Fitting a helical minibinder to a KaiB domain protein

The site on this KaiB domain protein poses a mixed chemical problem. A loop rich in isoleucine, alanine and valine offers greasy side chains alongside polar backbone groups, with lysines and glutamines nearby. A binder has to cover the hydrocarbon while compensating for any hydrogen bonds to water that it displaces.

Target sequence: MKKLSGTGKSAPNHTVKQGEMLPTTPDINRKETETEIDETADGRWILRLYVAGQTQNSLTAFENLKKICEDYLGGKYTIEVIDLIKDPQLAKDHQIIAVPTLIRKLPVPVKKIIGNLSNTEKVLVGLDLRKVR

Starting binder, 87 residues: QIFTDLEKLYYTLVEYNQYIFDNKDTIKFYKDVKKGLKKDGKVYKPSGKGEEYYKGYPKEIKFKLSKKEIENIIKQIDEAIEQLENQ

The two are predicted to dock like this:
Amino acid sequence: MKKLSGTGKSAPNHTVKQGEMLPTTPDINRKETETEIDETADGRWILRLYVAGQTQNSLTAFENLKKICEDYLGGKYTIEVIDLIKDPQLAKDHQIIAVPTLIRKLPVPVKKIIGNLSNTEKVLVGLDLRKVR
Amino acid sequence: QIFTDLEKLYYTLVEYNQYIFDNKDTIKFYKDVKKGLKKDGKVYKPSGKGEEYYKGYPKEIKFKLSKKEIENIIKQIDEAIEQLENQ
């Protein structure tokens, strides 16, 4: 099982191996999600992607998110991937009824985008990276 | 560990949704979930397009949920449908 949070650097994107397709955070983590909303001095974005296993839809969402973050945020972001197969109670605790689901924790306000993030323009609007005309 | 019916419902919705790839079918799925929960407390597995992904899943699952729990899930479903319709 691969370790902790995905970094904002060179996301893994090569041939998938079992248990290595998506970086995941440690599974036991009830307190971290609610109390780690820090105001970052660097304007670093904290993004969380909820998935259920190693599906094509999950991989597509991660790749789309990674590309948007690289294109618009440079290295000033963290993507945490949470696999609800490994931690099913988190679906209830975090009120996730669909996967993939993206939550932007920081900057406030919190944003929630459901789906595999394939419509880049709508994702950018949902993350306040592009204005609606 | 023993999961409550509410926890099982959240996971079931996530698990069923992961194989639905366009917004129209996702919206239809959640509308059907809302109807079943309101009527009988049941969720039915998706049928039609993509049904091969759900071989081995039960045709229906009854969840023993309180009225408040159902109302909360319905609110979340309504929010999801609204977001998907605006994409």
């Amino acid at each position: 099982m691969k370790k902790l949070s995905g970094t904002g650097k060179s996301a893994p994107n090569h041939t998938v191996k079992q248990g290595e397709m998506l970086p995941t955070t440690p599974d036991i983590n009830r307190k971290e999600t609610e109390t780690e909303i820090d105001e970052t001095a660097d304007g670093r974005w904290i993004l969380r992607l909820y998935v259920a296993g190693q599906t094509q839809n999950s991989l597509t969402a991660f790749e789309n998110l990674k590309k948007i973050c690289e294109d618009y945020l440079g290295g000033k972001y963290t993507i945490e991937v949470i696999d609800l197969i490994k931690d099913p109670q988190l679906a209830k605790d975090h009120q996730i009824i669909a996967v993939p689901t993206l939550i932007r924790k920081l900057p406030v306000p919190v944003k929630k985008i459901i789906g595999n993030l394939s419509n880049t323009e709508k994702v950018l609007v949902g993350l306040d990276l592009r204005k609606v005309r | 560990q023993i999961f409550t019916d509410l926890e099982k419902l959240y996971y079931t919705l996530v698990e069923y949704n992961q194989y639905i790839f366009d917004n129209k079918d996702t919206i239809k799925f959640y509308k059907d979930v809302k109807k079943g929960l309101k009527k009988d407390g049941k969720v039915y597995k998706p049928s039609g397009k993509g049904e091969e992904y759900y071989k081995g899943y039960p045709k229906e699952i009854k969840f023993k949920l309180s009225k408040k729990e159902i109302e909360n899930i319905i609110k979340q479903i309504d929010e999801a449908i609204e977001q998907l319709e605006n994409q």

All structures and binding changes described here are computed predictions, not experimental observations.

At the start, the binder's first helix lies across target residues Leu84 to Val99. Its second helix reaches target Ile97 and Ala98, and its third extends to the strand bearing target Lys112 and Ile114. Each candidate makes one swap in the incumbent, the best design so far, and is compared with it.

The first candidate is p.Tyr10Ile, in the first helix, where the tyrosine rests against target Ala91, Lys92, Gln95, Ile96 and Ile97. The swap is predicted to be a large loss for binding. Isoleucine only grazes target Ala91, Ile96 and Ile97, and the binder shifts. Its Glu7 gains a salt bridge to target Lys92, but its Asn17 loses a hydrogen bond to the backbone of target Val99. A short, branched side chain probably lacks the reach needed here. Tyr10 stays.

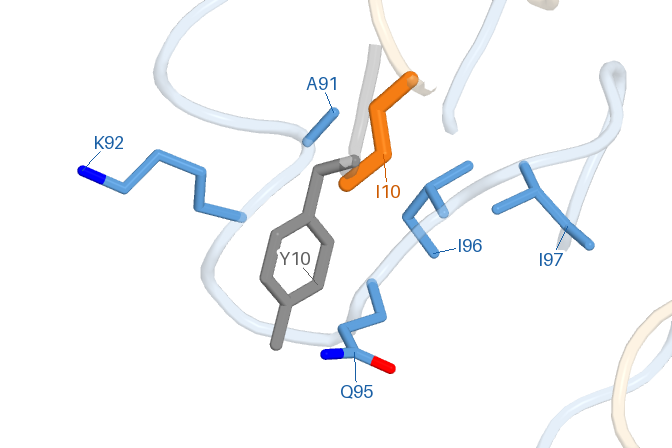
The p.Tyr10Ile swap, with the old side chain in gray, the new one in orange, and target Ala91, Lys92, Gln95, Ile96 and Ile97 in blue. Each close-up shows one of several predicted models, with close polar atoms joined by dashes; the discussion ignores those that don't recur across predictions.

In the second helix, p.Tyr30Leu replaces a tyrosine that lies against target Ile97 and Ala98 and hydrogen-bonds to the Ile97 backbone. If the swap goes ahead, the incumbent is expected to be outperformed as a binder. Leucine only brushes those two residues, but the binder resettles: its Asn17 gains a hydrogen bond to the backbone of target Ile97, and its Tyr11 moves from target Ile85 to Gln89. The benefit may come from this rearrangement more than from leucine's own contacts. Leu30 is carried forward.

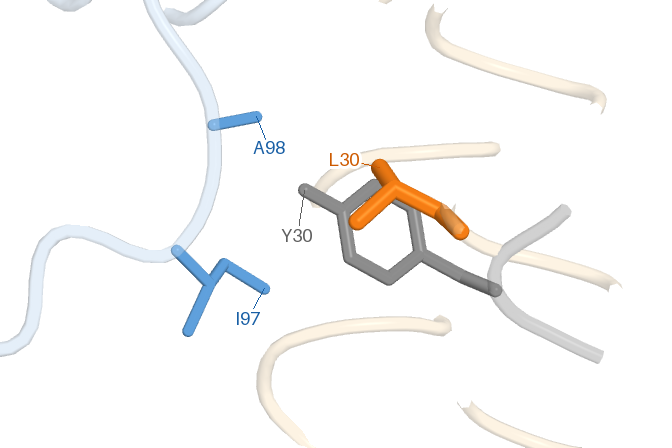
The p.Tyr30Leu swap beside target Ile97 and Ala98.

The swap p.Leu30Ser exchanges that leucine, in light contact with target Ile97 and Ala98, for a small polar residue. The prediction flags it as possibly making no difference to affinity. Serine keeps only a faint contact with target Ala98, which suggests that leucine's bulk contributes little in this arrangement. The incumbent keeps Leu30.

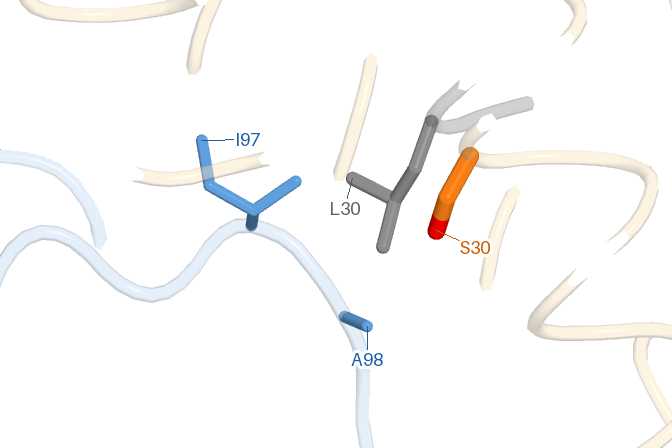
The p.Leu30Ser swap beside target Ile97 and Ala98.

Near the end of the first helix, p.Gln18Phe replaces a glutamine that touches target Ala52. With this swap in place, the modelled binder appears to underperform the incumbent by a wide margin. The ring reaches target Ala52, Gly53 and Ile85, so lost contact does not explain the result. Perhaps this spot suits a flexible polar side chain better than a hydrophobic one. Gln18 remains.

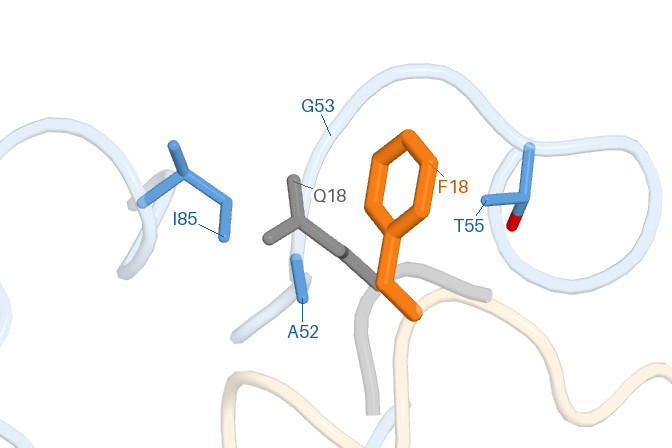
The p.Gln18Phe swap with target Ala52, Gly53, Thr55 and Ile85.

The candidate p.Leu13Tyr alters a first-helix leucine that sits against target Ile97. With this change, predicted affinity will probably decrease. Tyrosine still meets that isoleucine, but binder Asn17, one turn along, loses its contact with target Ala98 and its hydrogen bonds to the backbone of target Ile97 and Val99. The larger ring plausibly holds its neighbor away from the loop. Leu13 is retained.

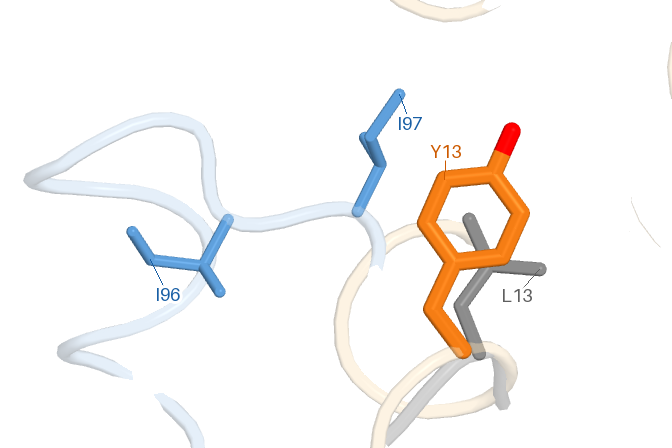
The p.Leu13Tyr swap with target Ile96 and Ile97.

The swap p.Asn17Ile changes that asparagine itself, which touches target Ala98 and Val99 and bonds to the backbone of target Ile97 and Val99. In its presence, computed binding appears greatly diminished. Isoleucine keeps only the Ala98 contact, and the binder moves. The two side chains are similar in size, but hydrocarbon cannot replace an amide's hydrogen bonds, and their loss is the likely cause. Asn17 stays.

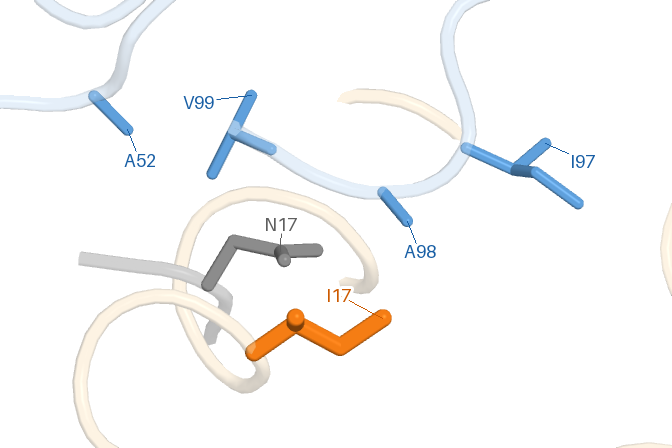
The p.Asn17Ile swap with target Ala52, Ile97, Ala98 and Val99.

Also in the first helix, p.Glu15Trp replaces a glutamate that scarcely reaches target Ile85. The swap is predicted to be binding-neutral. Tryptophan lies against target Ile85 and against Leu4, near the target's amino terminus. That end of the chain may be too mobile for contact with it to be worth much. The incumbent is unchanged.

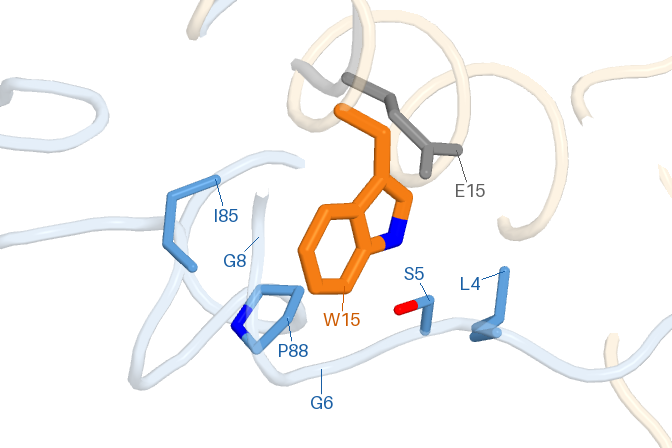
The p.Glu15Trp swap with target Leu4, Ser5, Gly6, Gly8, Ile85 and Pro88.

The candidate p.Gln18Pro returns to the glutamine beside target Ala52. If it goes ahead, the incumbent is expected to be by far the better binder. Proline makes no lasting contact with the target, the binder shifts, and its Tyr11 leaves target Gln89. Proline also lacks the backbone hydrogen that helices use for bonding, so it may distort the end of the first helix. The swap is dropped.

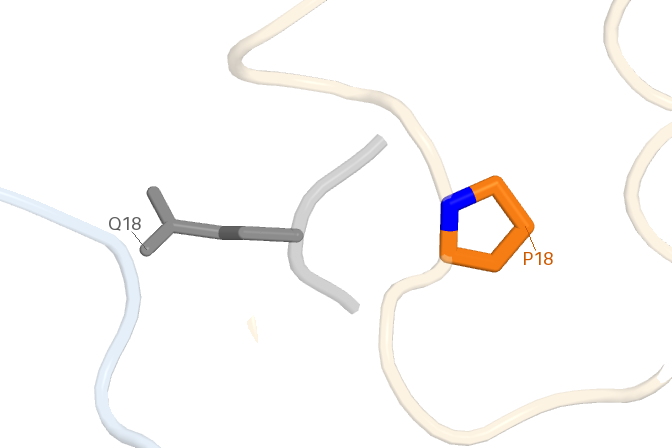
The p.Gln18Pro swap, with the old binder overlaid on the new pose and no target residue near enough to draw.

With p.Gln18Leu, the same glutamine against target Ala52 gives way to a nonpolar residue of similar size. The prediction flags a possible loss of affinity. Leucine contacts target Ile85 instead of Ala52. Because leucine sits comfortably in helices and is smaller than phenylalanine, the three swaps together suggest that glutamine's polarity or particular fit matters. Gln18 is kept.

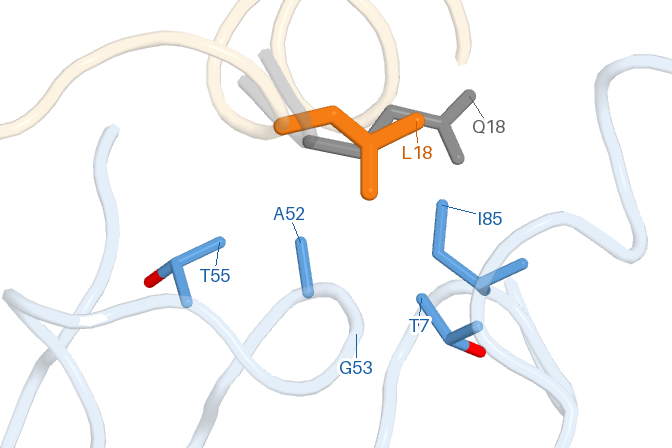
The p.Gln18Leu swap with target Thr7, Ala52, Gly53, Thr55 and Ile85.

In the third helix, p.Ala80Val enlarges an alanine that touches target Ile114. With valine in place, the modelled binder appears to outbind the incumbent. Valine keeps the same partner while the binder shifts and trades several contacts. Binder Phe3 now meets target Gln89, for example, and binder Val14 replaces Tyr10 against target Ile96. The two extra methyl groups probably fill space beside the hydrophobic isoleucine and alter how the helices sit. Val80 joins Leu30 in the new incumbent.

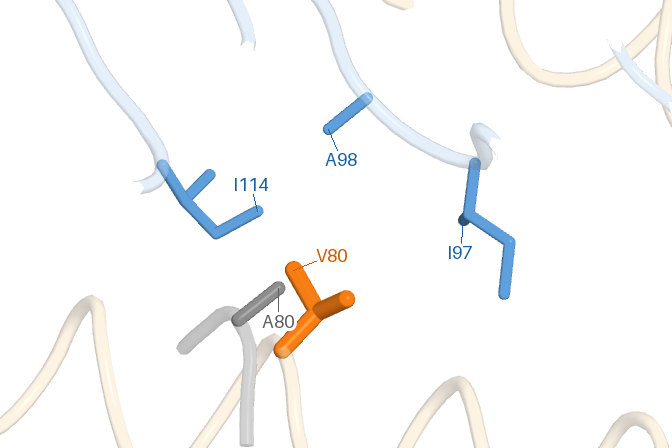
The p.Ala80Val swap with target Ile97, Ala98 and Ile114.

In the loop after the first helix, p.Phe21Glu changes a residue whose backbone hydrogen-bonds to target Asn57. In the event of this swap, predicted affinity will probably stay put. Glutamate makes the same bond despite a shift in the binder's position, presumably because a main-chain interaction asks little of the side chain. Phe21 remains.

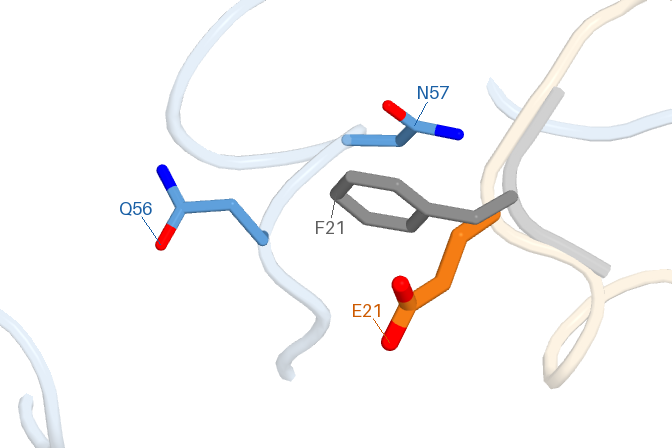
The p.Phe21Glu swap with target Gln56 and Asn57.

The candidate p.Gln83Phe replaces a third-helix glutamine that bonds to the backbone of target Lys112 and Ile114 and lies against target Ile113 and Ile114. In its presence, computed binding appears diminished. Phenylalanine covers both isoleucines but forms neither hydrogen bond, and binder Leu13 and Asn17 lose interactions with target Ile97. The target strand seems to need a polar partner for its backbone as well as cover for its side chains. Gln83 stays.

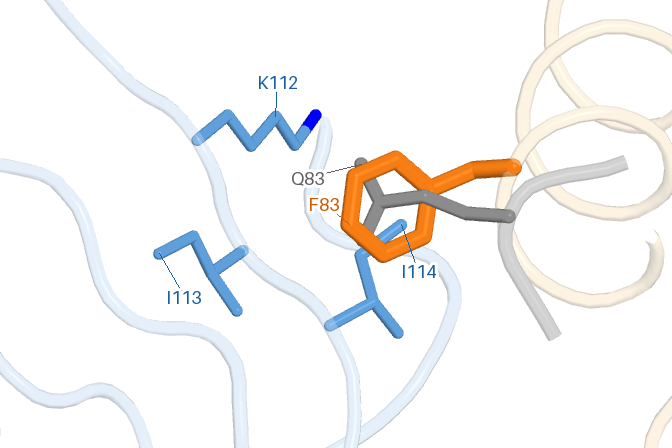
The p.Gln83Phe swap with target Lys112, Ile113 and Ile114.

The swap p.Leu30Tyr puts tyrosine back in the second helix, where leucine now only skims target Ile97. It is predicted to be a gain for binding. Tyrosine again lies against target Ile97 and Ala98 and bonds to the Ile97 backbone, while binder Asn17 gives up its bond there. Binder Val80 also gains contact with target Ile97 and Ala98. The opposite swap is favored when position 80 is alanine, so tyrosine's value appears to depend on context, perhaps because it and valine enclose the loop together. Tyr30 is carried forward with Val80.

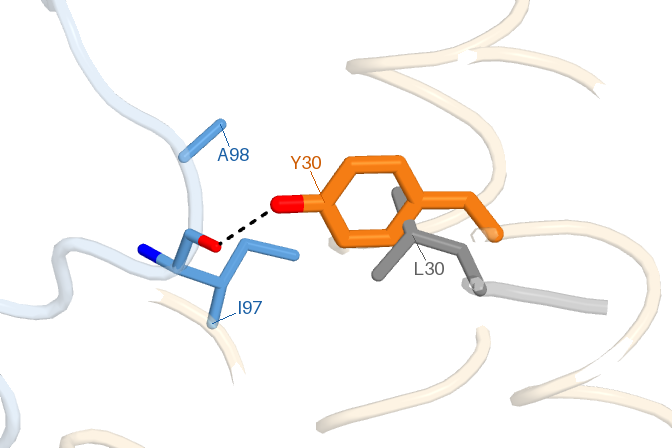
The p.Leu30Tyr swap beside target Ile97 and Ala98.

At the end of the third helix, p.Asn86Tyr changes a residue whose backbone bonds to target Lys122. If it goes ahead, the incumbent is expected to be matched as a binder. Tyrosine keeps the bond and also leans on the lysine, but contact with a flexible side chain at the rim probably adds little. Asn86 is retained.

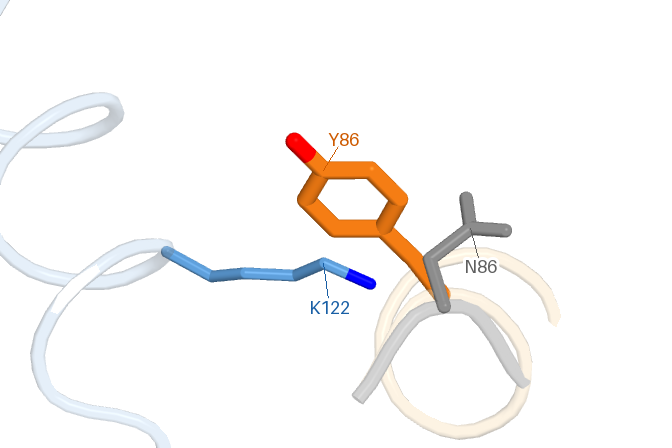
The p.Asn86Tyr swap beside target Lys122.

The candidate p.Glu7Asp shortens a first-helix glutamate that touches target Lys92 and lies near the like charge of target Asp93. The prediction flags it as possibly leaving affinity unchanged. Aspartate forms a salt bridge with the lysine but stays close to Asp93. Competition from water and the continuing repulsion may limit what the bridge is worth. Glu7 stays.

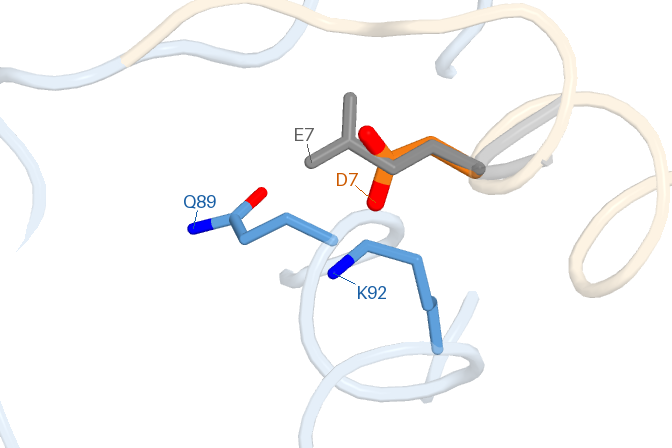
The p.Glu7Asp swap with target Gln89 and Lys92, the old binder overlaid on the new pose.

The swap p.Tyr10Leu revisits the tyrosine that spans target Ala91, Lys92, Gln95, Ile96 and Ile97, and that now also hydrogen-bonds to Gln95. With leucine in place, the modelled binder appears to underperform the incumbent. Leucine holds only target Ala91 and Lys92. Losing the loop contacts is the likely cost, and a new salt bridge from binder Glu7 to target Lys92 does not appear to repay it. Tyr10 remains.

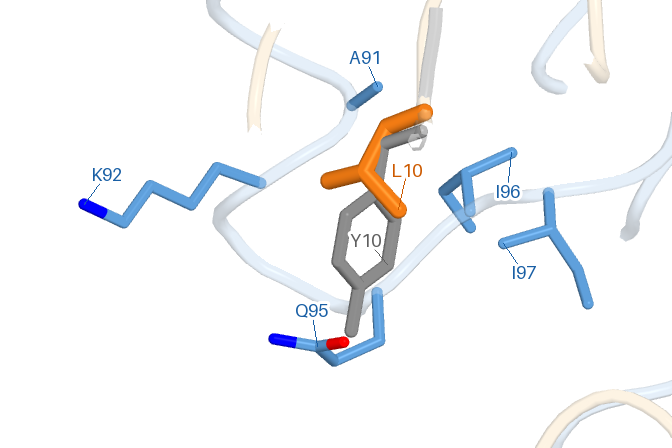
The p.Tyr10Leu swap with target Ala91, Lys92, Gln95, Ile96 and Ile97.

With p.Tyr10Arg, the same tyrosine, bridging the target's helix and loop, gives way to a long, positively charged residue. In that event, predicted affinity will probably stay put. Arginine retains contact with target Gln95 and Ile97. As the binder shifts, its Glu7 pairs with target Lys92 and its Tyr11 bonds to the backbone of target Leu84. Set beside isoleucine and leucine, arginine suggests that reaching the loop matters more than having a ring, although the new contacts may also compensate. The incumbent keeps Tyr10.

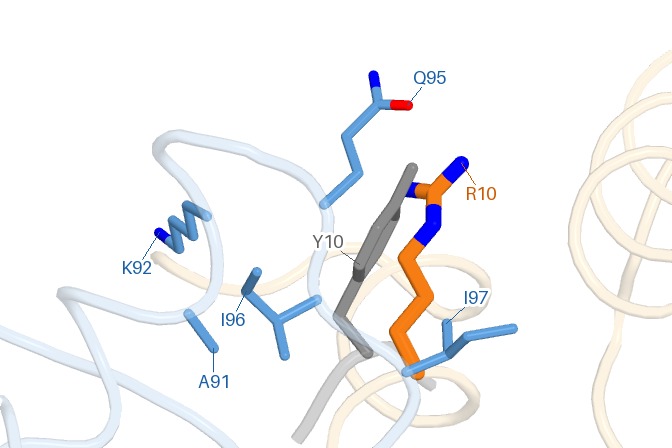
The p.Tyr10Arg swap with target Ala91, Lys92, Gln95, Ile96 and Ile97.

The best design overall is the incumbent carrying Tyr30 and Val80. Since position 30 has returned to its original residue, p.Ala80Val is the only difference from the starting design, and predicted binding is far better for it.

Final binder: QIFTDLEKLYYTLVEYNQYIFDNKDTIKFYKDVKKGLKKDGKVYKPSGKGEEYYKGYPKEIKFKLSKKEIENIIKQIDEVIEQLENQ

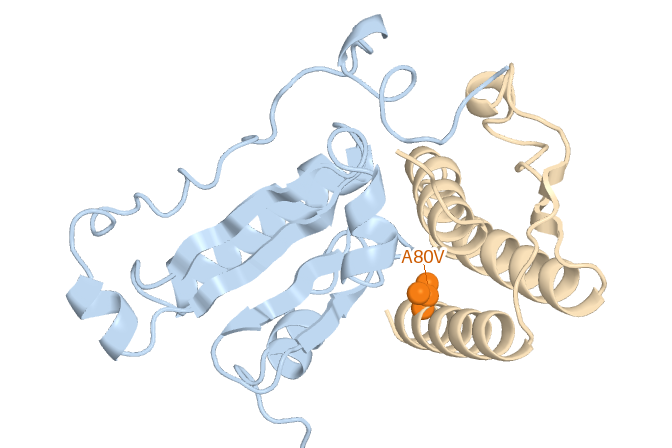
The whole final complex, with the target in pale blue, the binder in pale orange and the side chain introduced by p.Ala80Val as orange spheres.

The predictions favor a binder that surrounds the target's hydrophobic side chains while pairing with the backbone beside them. Binder Leu13, Val14, Ile77, Val80 and Leu84 supply aliphatic cover for the patch around target Ile97, Ala98, Val99 and Ile114, with valine preferred to alanine at position 80. Binder Asn17 and Gln83 supply amides for the backbone of the loop and strand. With Val80 present, tyrosine is favored at position 30, where it offers both cover and a hydrogen bond. Binder position 10 calls for a long side chain, tyrosine or arginine, that reaches target Gln95 and Ile97, and position 18 does best with glutamine among the residues tried.

The predictions disfavor hydrophobic replacements for the binder's amides at positions 17, 18 and 83, proline at 18, tyrosine at 13 and shorter aliphatic residues at 10. The swaps tried at peripheral positions 7, 15, 21 and 86 leave predicted binding about the same, even when they add contacts.